# Mutating a minibinder against NusB

The target was the bacterial transcription antitermination protein NusB.

Target sequence: MSNNRSKARAAALQGLYQWQLTGQDVDTIDVGFIFQGTRGIDQAYFQELLQGVPQQQQALDECLGPFLDRPINEVDPVECTILRIGAFELLFRSDIPYRVVLNEAIELAKRFGAEHGHRYVNGILDKVARKVRAIEFQAQASRRRLQTQR

Starting minibinder: MRERIRRIRLVLARLYSLRDEIDEEELREYFAELGLPPEGEEILRIIRSRGKRFRDLTLSEEFEVLREYERRVR

The predicted pose of the binder on its target:
């Protein structure tokens, strides 16, 4: 089941990359090429990302902006798209643990991005997670300290 | 022209999902069928100049090819 969501994220990345590059409405993006040869995609989650990221773009960019070293429209579009997916999950999918969000974003960056892009993505999303998932971060740190003491 | 560049961006983004199944001749034919034969030849030249094949590109590398193409046609 988690692999089905990982495939949905990868498919959404490709659709959102097209959206970002062309400026066309997301409803006009031909996603048929993305699905060829792919099985087990969580279709509902794919659609949630593909529709939700453009719908929430302003909120996502405002969330990311304080942690970027340049305007978001000057970020590599593959990394930009991955950052927006990650920010969407951190802000709007609190049922997904922040470690899963970060790990999935790193895997997308390794698969689709430039060399070393995964470090950039991880650094930005870690800062976002610390801000918007503060309670979850604190609970995780406390569990590690208890385990280390034993 | 901006519209021509938009169409090239869309073509390459759509074909990324199929890149393992598309060789250089098929990519050339796809551009030709869309009315973009010289653009396809220039894209292939840029990919070759990077020591790569279309199937070997990551999505970021494909974007770099697009950026180089846009610089050449300005």
């Amino acid at each position: 089941m988690s692999n089905n969501r990982s495939k949905a994220r990868a498919a959404a990345l490709q659709g959102l990359y097209q959206w970002q590059l062309t400026g066309q409405d997301v409803d006009t993006i031909d996603v048929g090429f993305i699905f060829q040869g792919t099985r087990g995609i969580d279709q509902a989650y794919f659609q949630e990302l593909l529709q939700g990221v453009p719908q929430q773009q302003q909120a996502l960019d405002e969330c990311l902006g304080p942690f970027l070293d340049r305007p978001i429209n000057e970020v590599d579009p593959v990394e930009c798209t991955i950052l927006r997916i990650g920010a969407f999950e951190l802000l709007f999918r609190s049922d997904i643990p922040y470690r899963v969000v970060l790990n999935e974003a790193i895997e997308l960056a390794k698969r689709f991005g430039a060399e070393h892009g995964h470090r950039y993505v991880n650094g930005i999303l870690d800062k976002v997670a610390r801000k918007v998932r503060a309670i979850e971060f604190q609970a995780q740190a406390s569990r590690r300290r208890l385990q280390t003491q034993r | 022209m901006r519209e021509r560049i938009r169409r090239i961006r869309l073509v390459l983004a759509r074909l990324y999902s199929l890149r393992d199944e598309i060789d250089e001749e098929e990519l050339r034919e796809y551009f030709a069928e869309l009315g973009l034969p010289p653009e396809g030849e220039e894209i292939l030249r840029i990919i070759r100049s990077r020591g790569k094949r279309f199937r070997d590109l990551t999505l970021s590398e494909e974007f770099e090819v697009l950026r180089e193409y846009e610089r050449r046609v300005r």

No binding was measured, and every structure and outcome described here came from computational prediction.

## R14L+L59E

For the R14L+L59E variant, predicted affinity declined relative to the starting design. The mutations removed a positive charge from the binder's first helix and put a negative one on its fourth. Neither design could be placed reliably on NusB, so there were no trustworthy contacts to explain the difference.

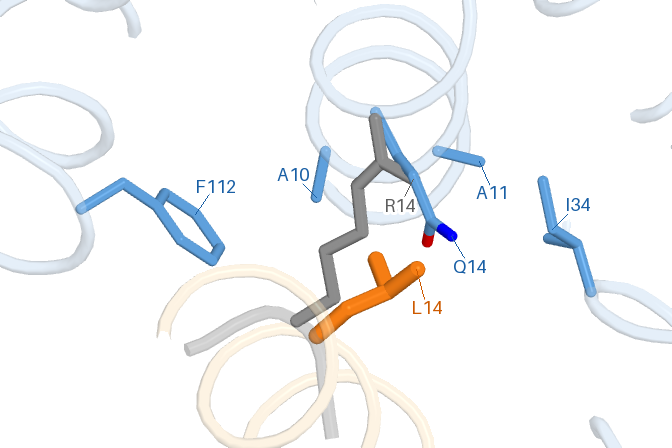
R14L near target Q14, I34 and F112, with the old binder overlaid on the new pose; old side chains are gray, new ones orange and target residues blue. The close-ups each come from a single predicted structure, whose polar contacts are dashed; a bond that most other predictions lack is treated as absent in the text.

## F63V

Weaker binding was computed for F63V. An aromatic ring on the binder's fourth helix gave way to valine, which is smaller and less comfortable in helices. Either property might have mattered, but the binder's position was uncertain both before and after.

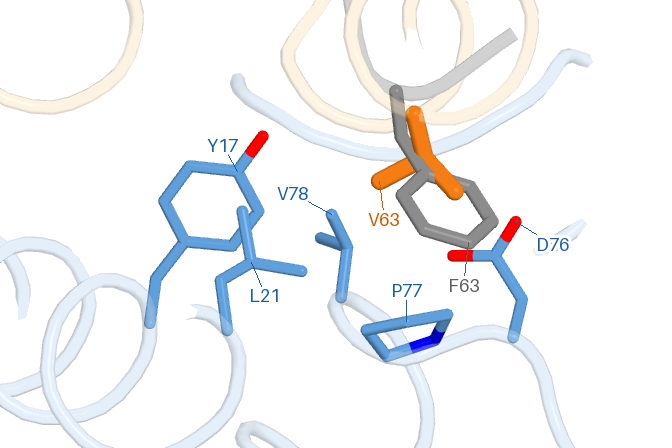
F63V beside target Y17, L21, P77 and V78.

## R14Y+S17V

The modelled affinity of R14Y+S17V fell below that of the working design, still the starting sequence. A ring replaced arginine on the first helix, and a hydrophobic branch replaced serine in the following loop. The extra nonpolar surface produced no well-defined complex.

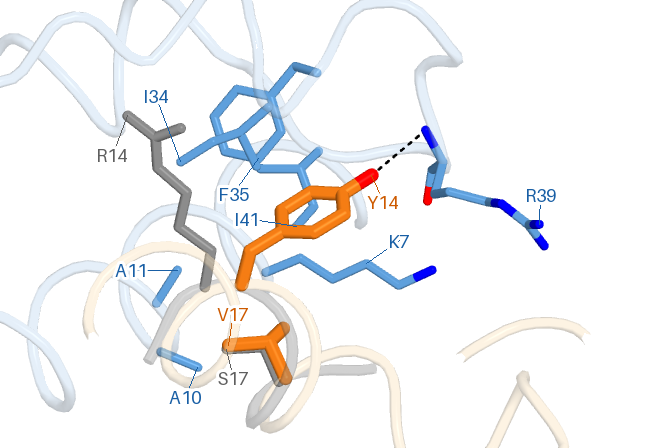
R14Y+S17V near target A10, I34 and F35, with the old binder overlaid on the new pose.

## E62G+L66Y

With E62G+L66Y, binding was predicted to be poorer. Both mutations lay in the binder's fourth helix. Glycine tends to loosen helices, which may have contributed, but its effect could not be separated from the tyrosine's, and the docking remained unresolved.

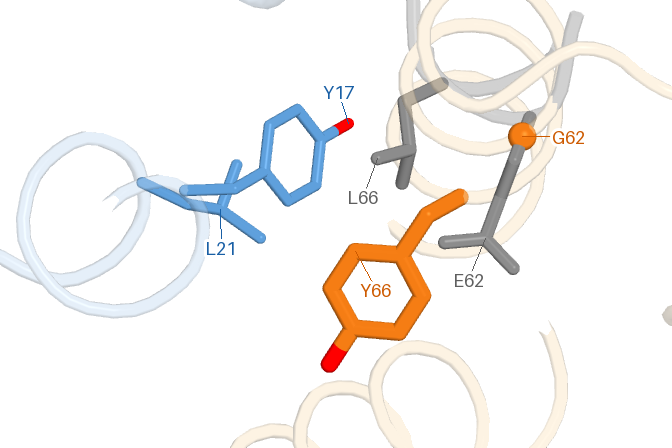
E62G+L66Y with target Y17 and L21.

## L18E+E62R

The L18E+E62R change seemed to hurt predicted binding. It charged a hydrophobic position in the binder's loop and reversed a charge on its fourth helix. With no dependable arrangement of the two chains, the cause stayed open.

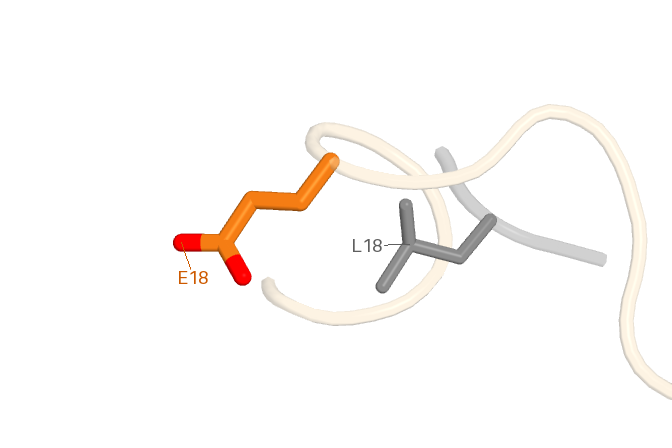
L18E, with the old binder overlaid on the new pose and no target residue close enough to draw.

## S17D+F63V

Modelled binding after S17D+F63V was reduced. Valine at binder position 63 had already fared worse alone, and adding an acidic loop residue did not rescue it. The complex was again too uncertain to interpret.

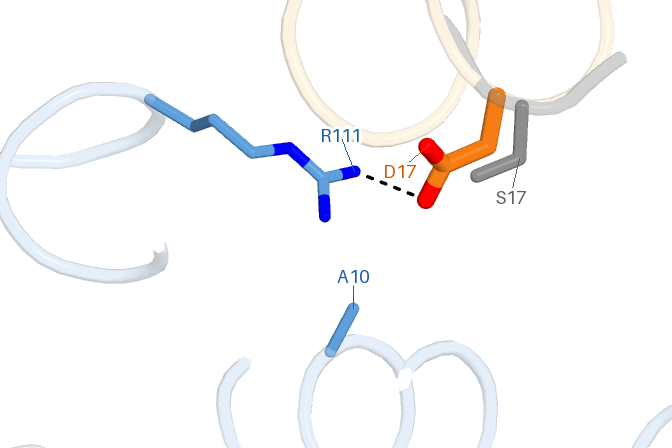
S17D near target A10 and R111, with the old binder overlaid on the new pose.

## L18D+S60M

For the L18D+S60M variant, predicted affinity dropped. The binder's loop exchanged a hydrophobic side chain for a short acid, while its fourth helix exchanged a small hydroxyl for a long, flexible chain. No clear binding mode emerged to show which mattered.

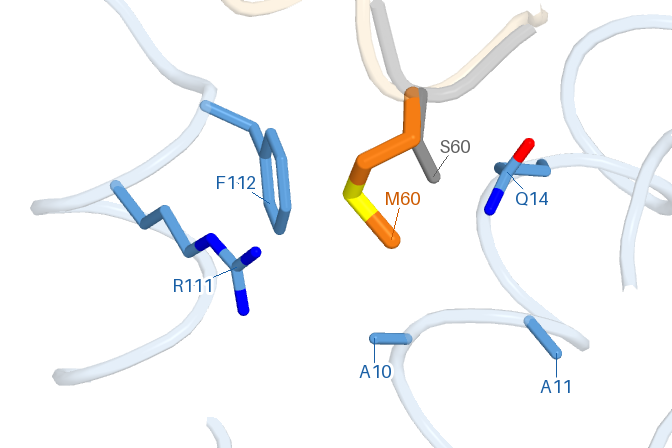
S60M near target Q14, R111 and F112, with the old binder overlaid on the new pose.

## R6K+F63M

The calculation gave weaker binding for R6K+F63M. Lysine preserved the charge on the binder's first helix, and methionine kept position 63 hydrophobic but without a ring. The placement was still ambiguous, and the starting sequence remained the working design.

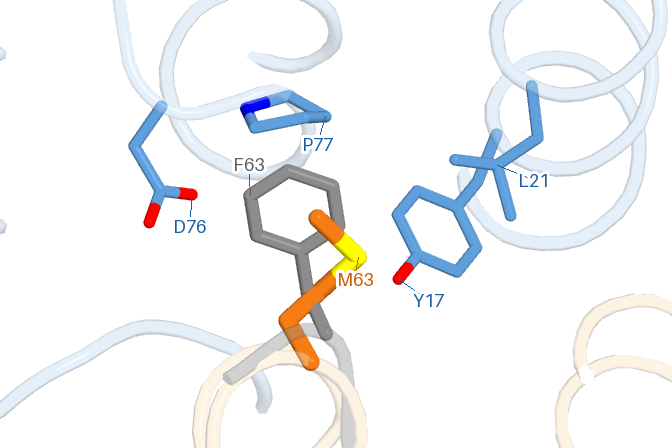
F63M beside target Y17, L21, D76 and P77.

## F63Y

The predicted affinity of F63Y rose above that of the working design. The binder now had a well-defined position, with its Y63 resting against target Y17, L21 and P77.

An aromatic ring suits this largely nonpolar patch, and tyrosine's hydroxyl could make the ring's tip more compatible with water at the patch's edge. No hydrogen bond from Y63 was identified, however, so its advantage over phenylalanine was not fully explained. F63Y was carried forward.

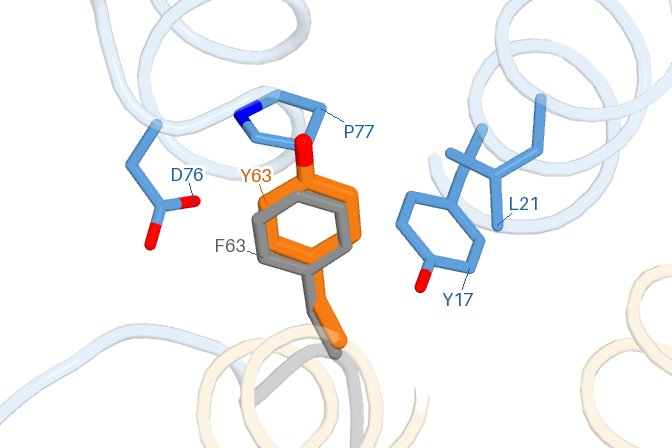
F63Y beside target Y17, L21, D76 and P77.

## R6N+R14F

With R6N+R14F, binding was expected to be far poorer. On the binder's first helix, R6 had lain against target T22 and R14 against target F33. After both were replaced, the complex lost its definition. Arginine's long stem can make nonpolar contacts, and asparagine may have been too short or phenylalanine too rigid to reproduce them.

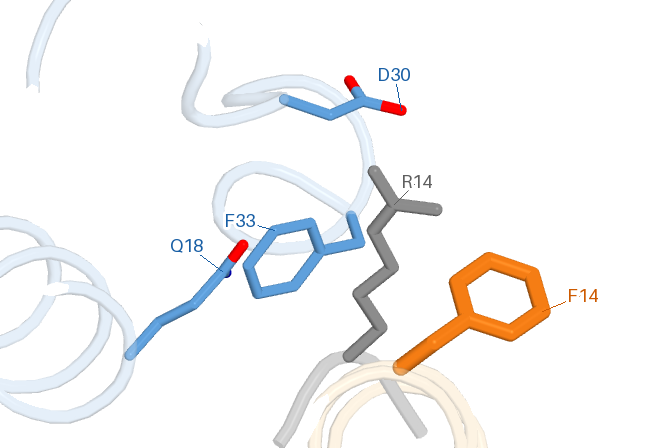
R14F near target Q18, D30 and F33, with the variant overlaid on the earlier design's pose.

## L18H+Y63L

The L18H+Y63L change appeared to harm modelled binding. Binder L18 had touched target Q36, and binder Y63 had covered target Y17, L21 and P77; the variant had no reliable placement. Losing the ring was a plausible cause, consistent with the earlier valine and methionine results, although the histidine could also have contributed.

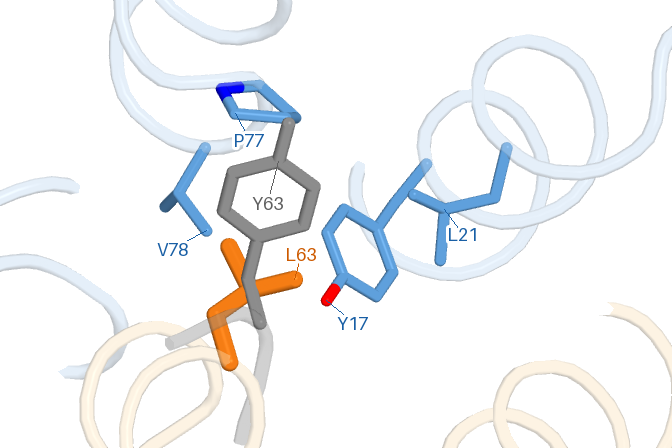
Y63L beside target Y17, L21, P77 and V78.

## S17L

Predicted binding after S17L was reduced. The binder's loop serine had formed a hydrogen bond to the backbone of target F33, and with leucine the docking became uncertain. Leucine could not make that side-chain bond, and it may have been too bulky to offer useful packing in exchange so close to the target's backbone.

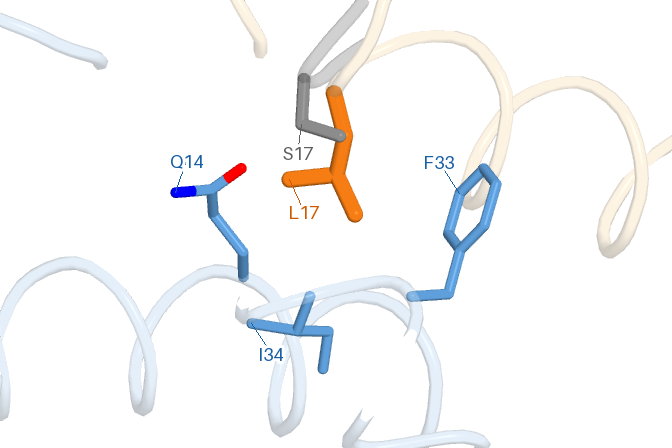
S17L beside target Q14, F33 and I34.

## R14Q+Y30R

For the R14Q+Y30R variant, computed affinity improved. Binder Q14 lay against target F33, as the arginine had. On the binder's second helix, Y30 had made no consistent target contact, and R30 only grazed F33.

The pair moved a positive charge between helices and showed that position 14 could meet F33 without being charged. The contacts changed too little to explain the gain or assign it to either mutation. Both joined F63Y in the working design.

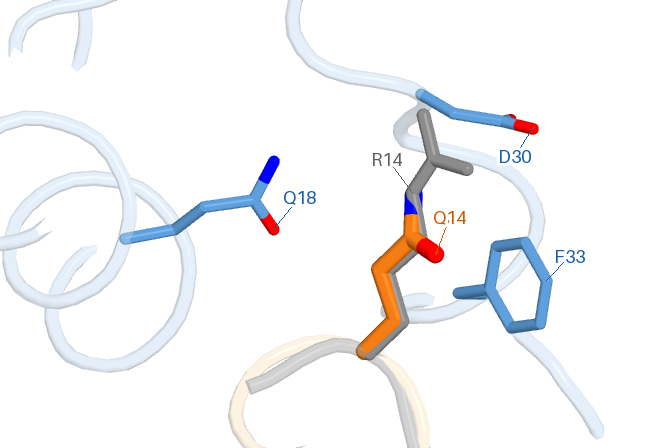
R14Q beside target Q18, D30 and F33.

## R9F+L10T

Much weaker binding was computed for R9F+L10T. Binder R9 had lain along target L21 and hydrogen-bonded to its backbone, while binder L10 had rested on target Q18 and T22. The variant no longer settled into a clear position. Phenylalanine cannot donate arginine's hydrogen bond, and threonine offers less nonpolar surface than leucine, so either could have undermined the first helix's hold.

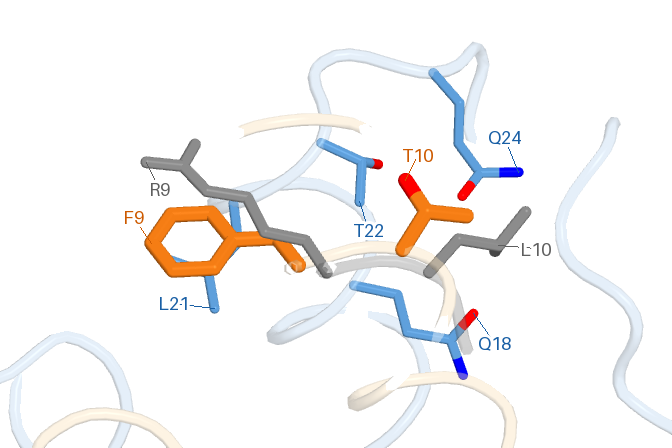
R9F+L10T beside target Q18, L21, T22 and Q24.

## R6D+L59F

The modelled affinity of R6D+L59F sank far below that of the working design. Binder R6 had only brushed target T22, whereas binder L59 had nestled among target Y17, V78 and F112 and shared a backbone hydrogen bond with F112. The mutated complex was poorly defined. A rigid ring might have crowded that snug site, although the charge reversal at position 6 could not be excluded.

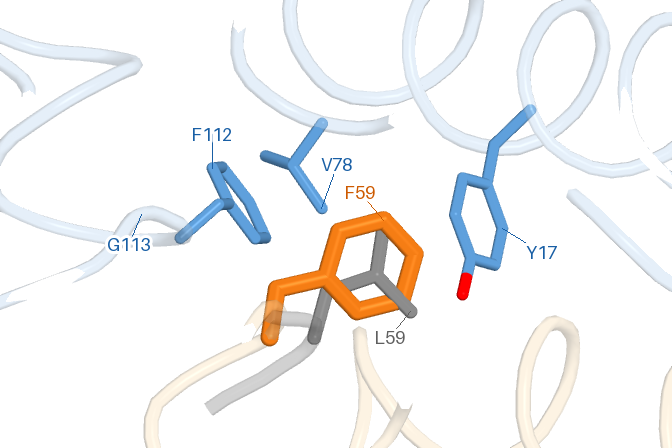
L59F among target Y17, V78, F112 and G113.

## S17P+L18I

With S17P+L18I, binding was predicted to be far better. Binder position 17 gave up its hydrogen bond to the backbone of target F33, and the proline instead fitted against target Q14, F33 and I34. Binder I18 kept leucine's contacts with target F33 and Q36. Elsewhere, binder S60 lost a hydrogen bond to target D76 and gained one to the backbone of target F112.

The serine's hydrogen bond was therefore dispensable. Proline is compact and restricts the backbone, so it may have supplied close packing while steadying the loop, perhaps with help from the β-branched isoleucine. Neither was tested alone, and both were carried forward.

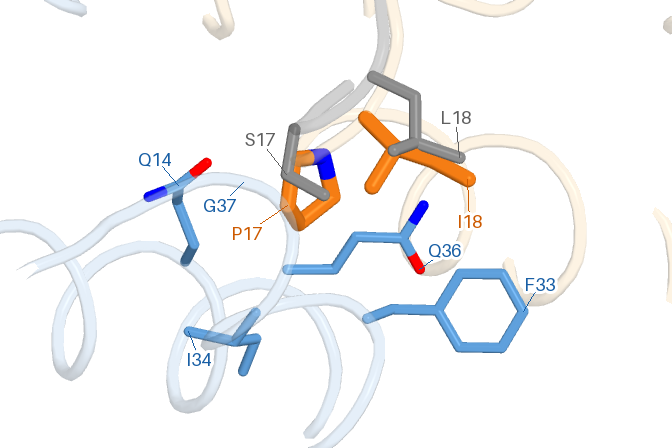
S17P+L18I beside target Q14, F33, I34 and Q36.

## L10N+P17H

The L10N+P17H change seemed to hurt predicted binding severely. Binder L10 had contacted target Q18 and T22, and binder P17 had contacted target Q14, F33 and I34. With both replaced by polar residues, the binder could not be positioned with confidence. Lost nonpolar packing was a reasonable explanation at either site, and histidine may also have been too large for position 17.

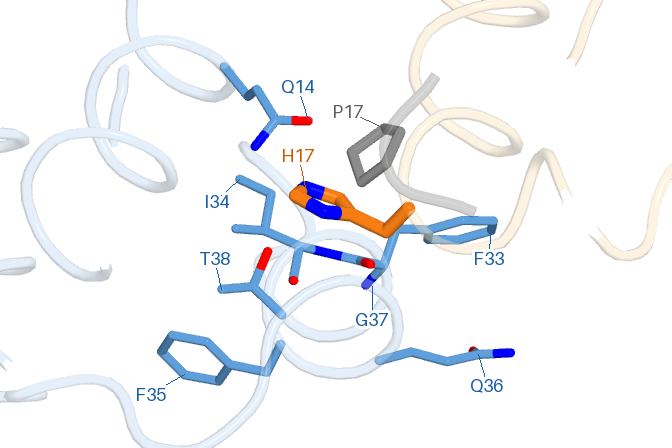
P17H near target Q14, F33 and I34, with the variant overlaid on the earlier design's pose.

## I18F

Modelled binding after I18F was sharply reduced. The ring still touched target F33 and Q36, but its neighbours suffered: binder P17 lost target Q14 and I34, and binder Y16 lost target Q14. Binder S60 regained its hydrogen bond to target D76. The larger side chain probably shifted the loop out of its seat, showing how a mutation can keep its own contacts while costing those around it.

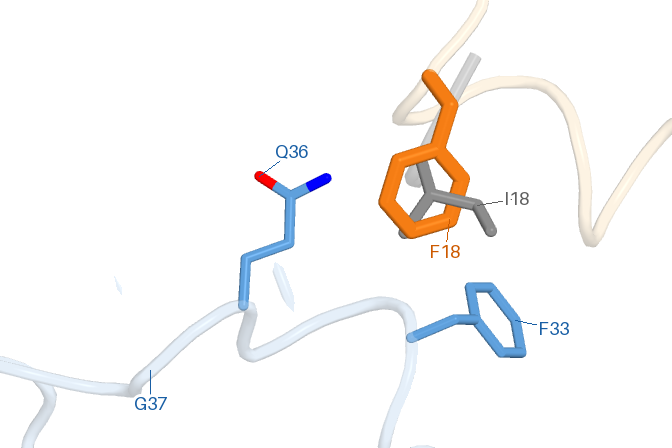
I18F beside target F33, Q36 and G37.

## The final design

The best design overall was R14Q+S17P+L18I+Y30R+F63Y. It had a confidently modelled interface and was predicted to bind far better than the starting sequence.

Final sequence: MRERIRRIRLVLAQLYPIRDEIDEEELRERFAELGLPPEGEEILRIIRSRGKRFRDLTLSEEYEVLREYERRVR

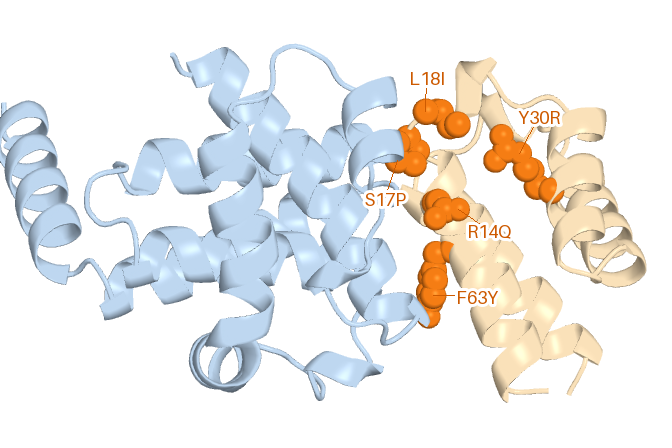
The final complex, with the target pale blue, the binder pale orange and side chains that differ from the start as orange spheres.

## What NusB wants from a binder

On the binder's fourth helix, the predictions favored tyrosine at position 63, against target Y17, L21 and P77. The best design also kept L59 among target Y17, V78 and F112, and a small, polar S60 hydrogen-bonding to the backbone of target F112 and A114.

On the first helix, they favored keeping R6 and R9, which hydrogen-bonded to the backbone of target T22 and L21 respectively, and hydrophobic L10 against target Q18 and T22. Binder Q14, introduced alongside R30, met target F33. Binder A13 touched target Y17 and Q18, and binder Y16 touched target Q14 and F112, though neither was varied.

In the loop, the predictions favored compact nonpolar residues: P17 against target Q14, F33 and I34, paired with I18 against target F33 and Q36. The untested binder E21 added a hydrogen bond to target Q36.

The clearest mutations to avoid, each predicted to weaken binding alone, were leucine at binder position 17, phenylalanine at 18 and valine at 63. Shorter residues at 6, polar residues at 10, and aromatic rings at 9, 14 or 59 also fared poorly, but only in pairs, so those warnings were less certain.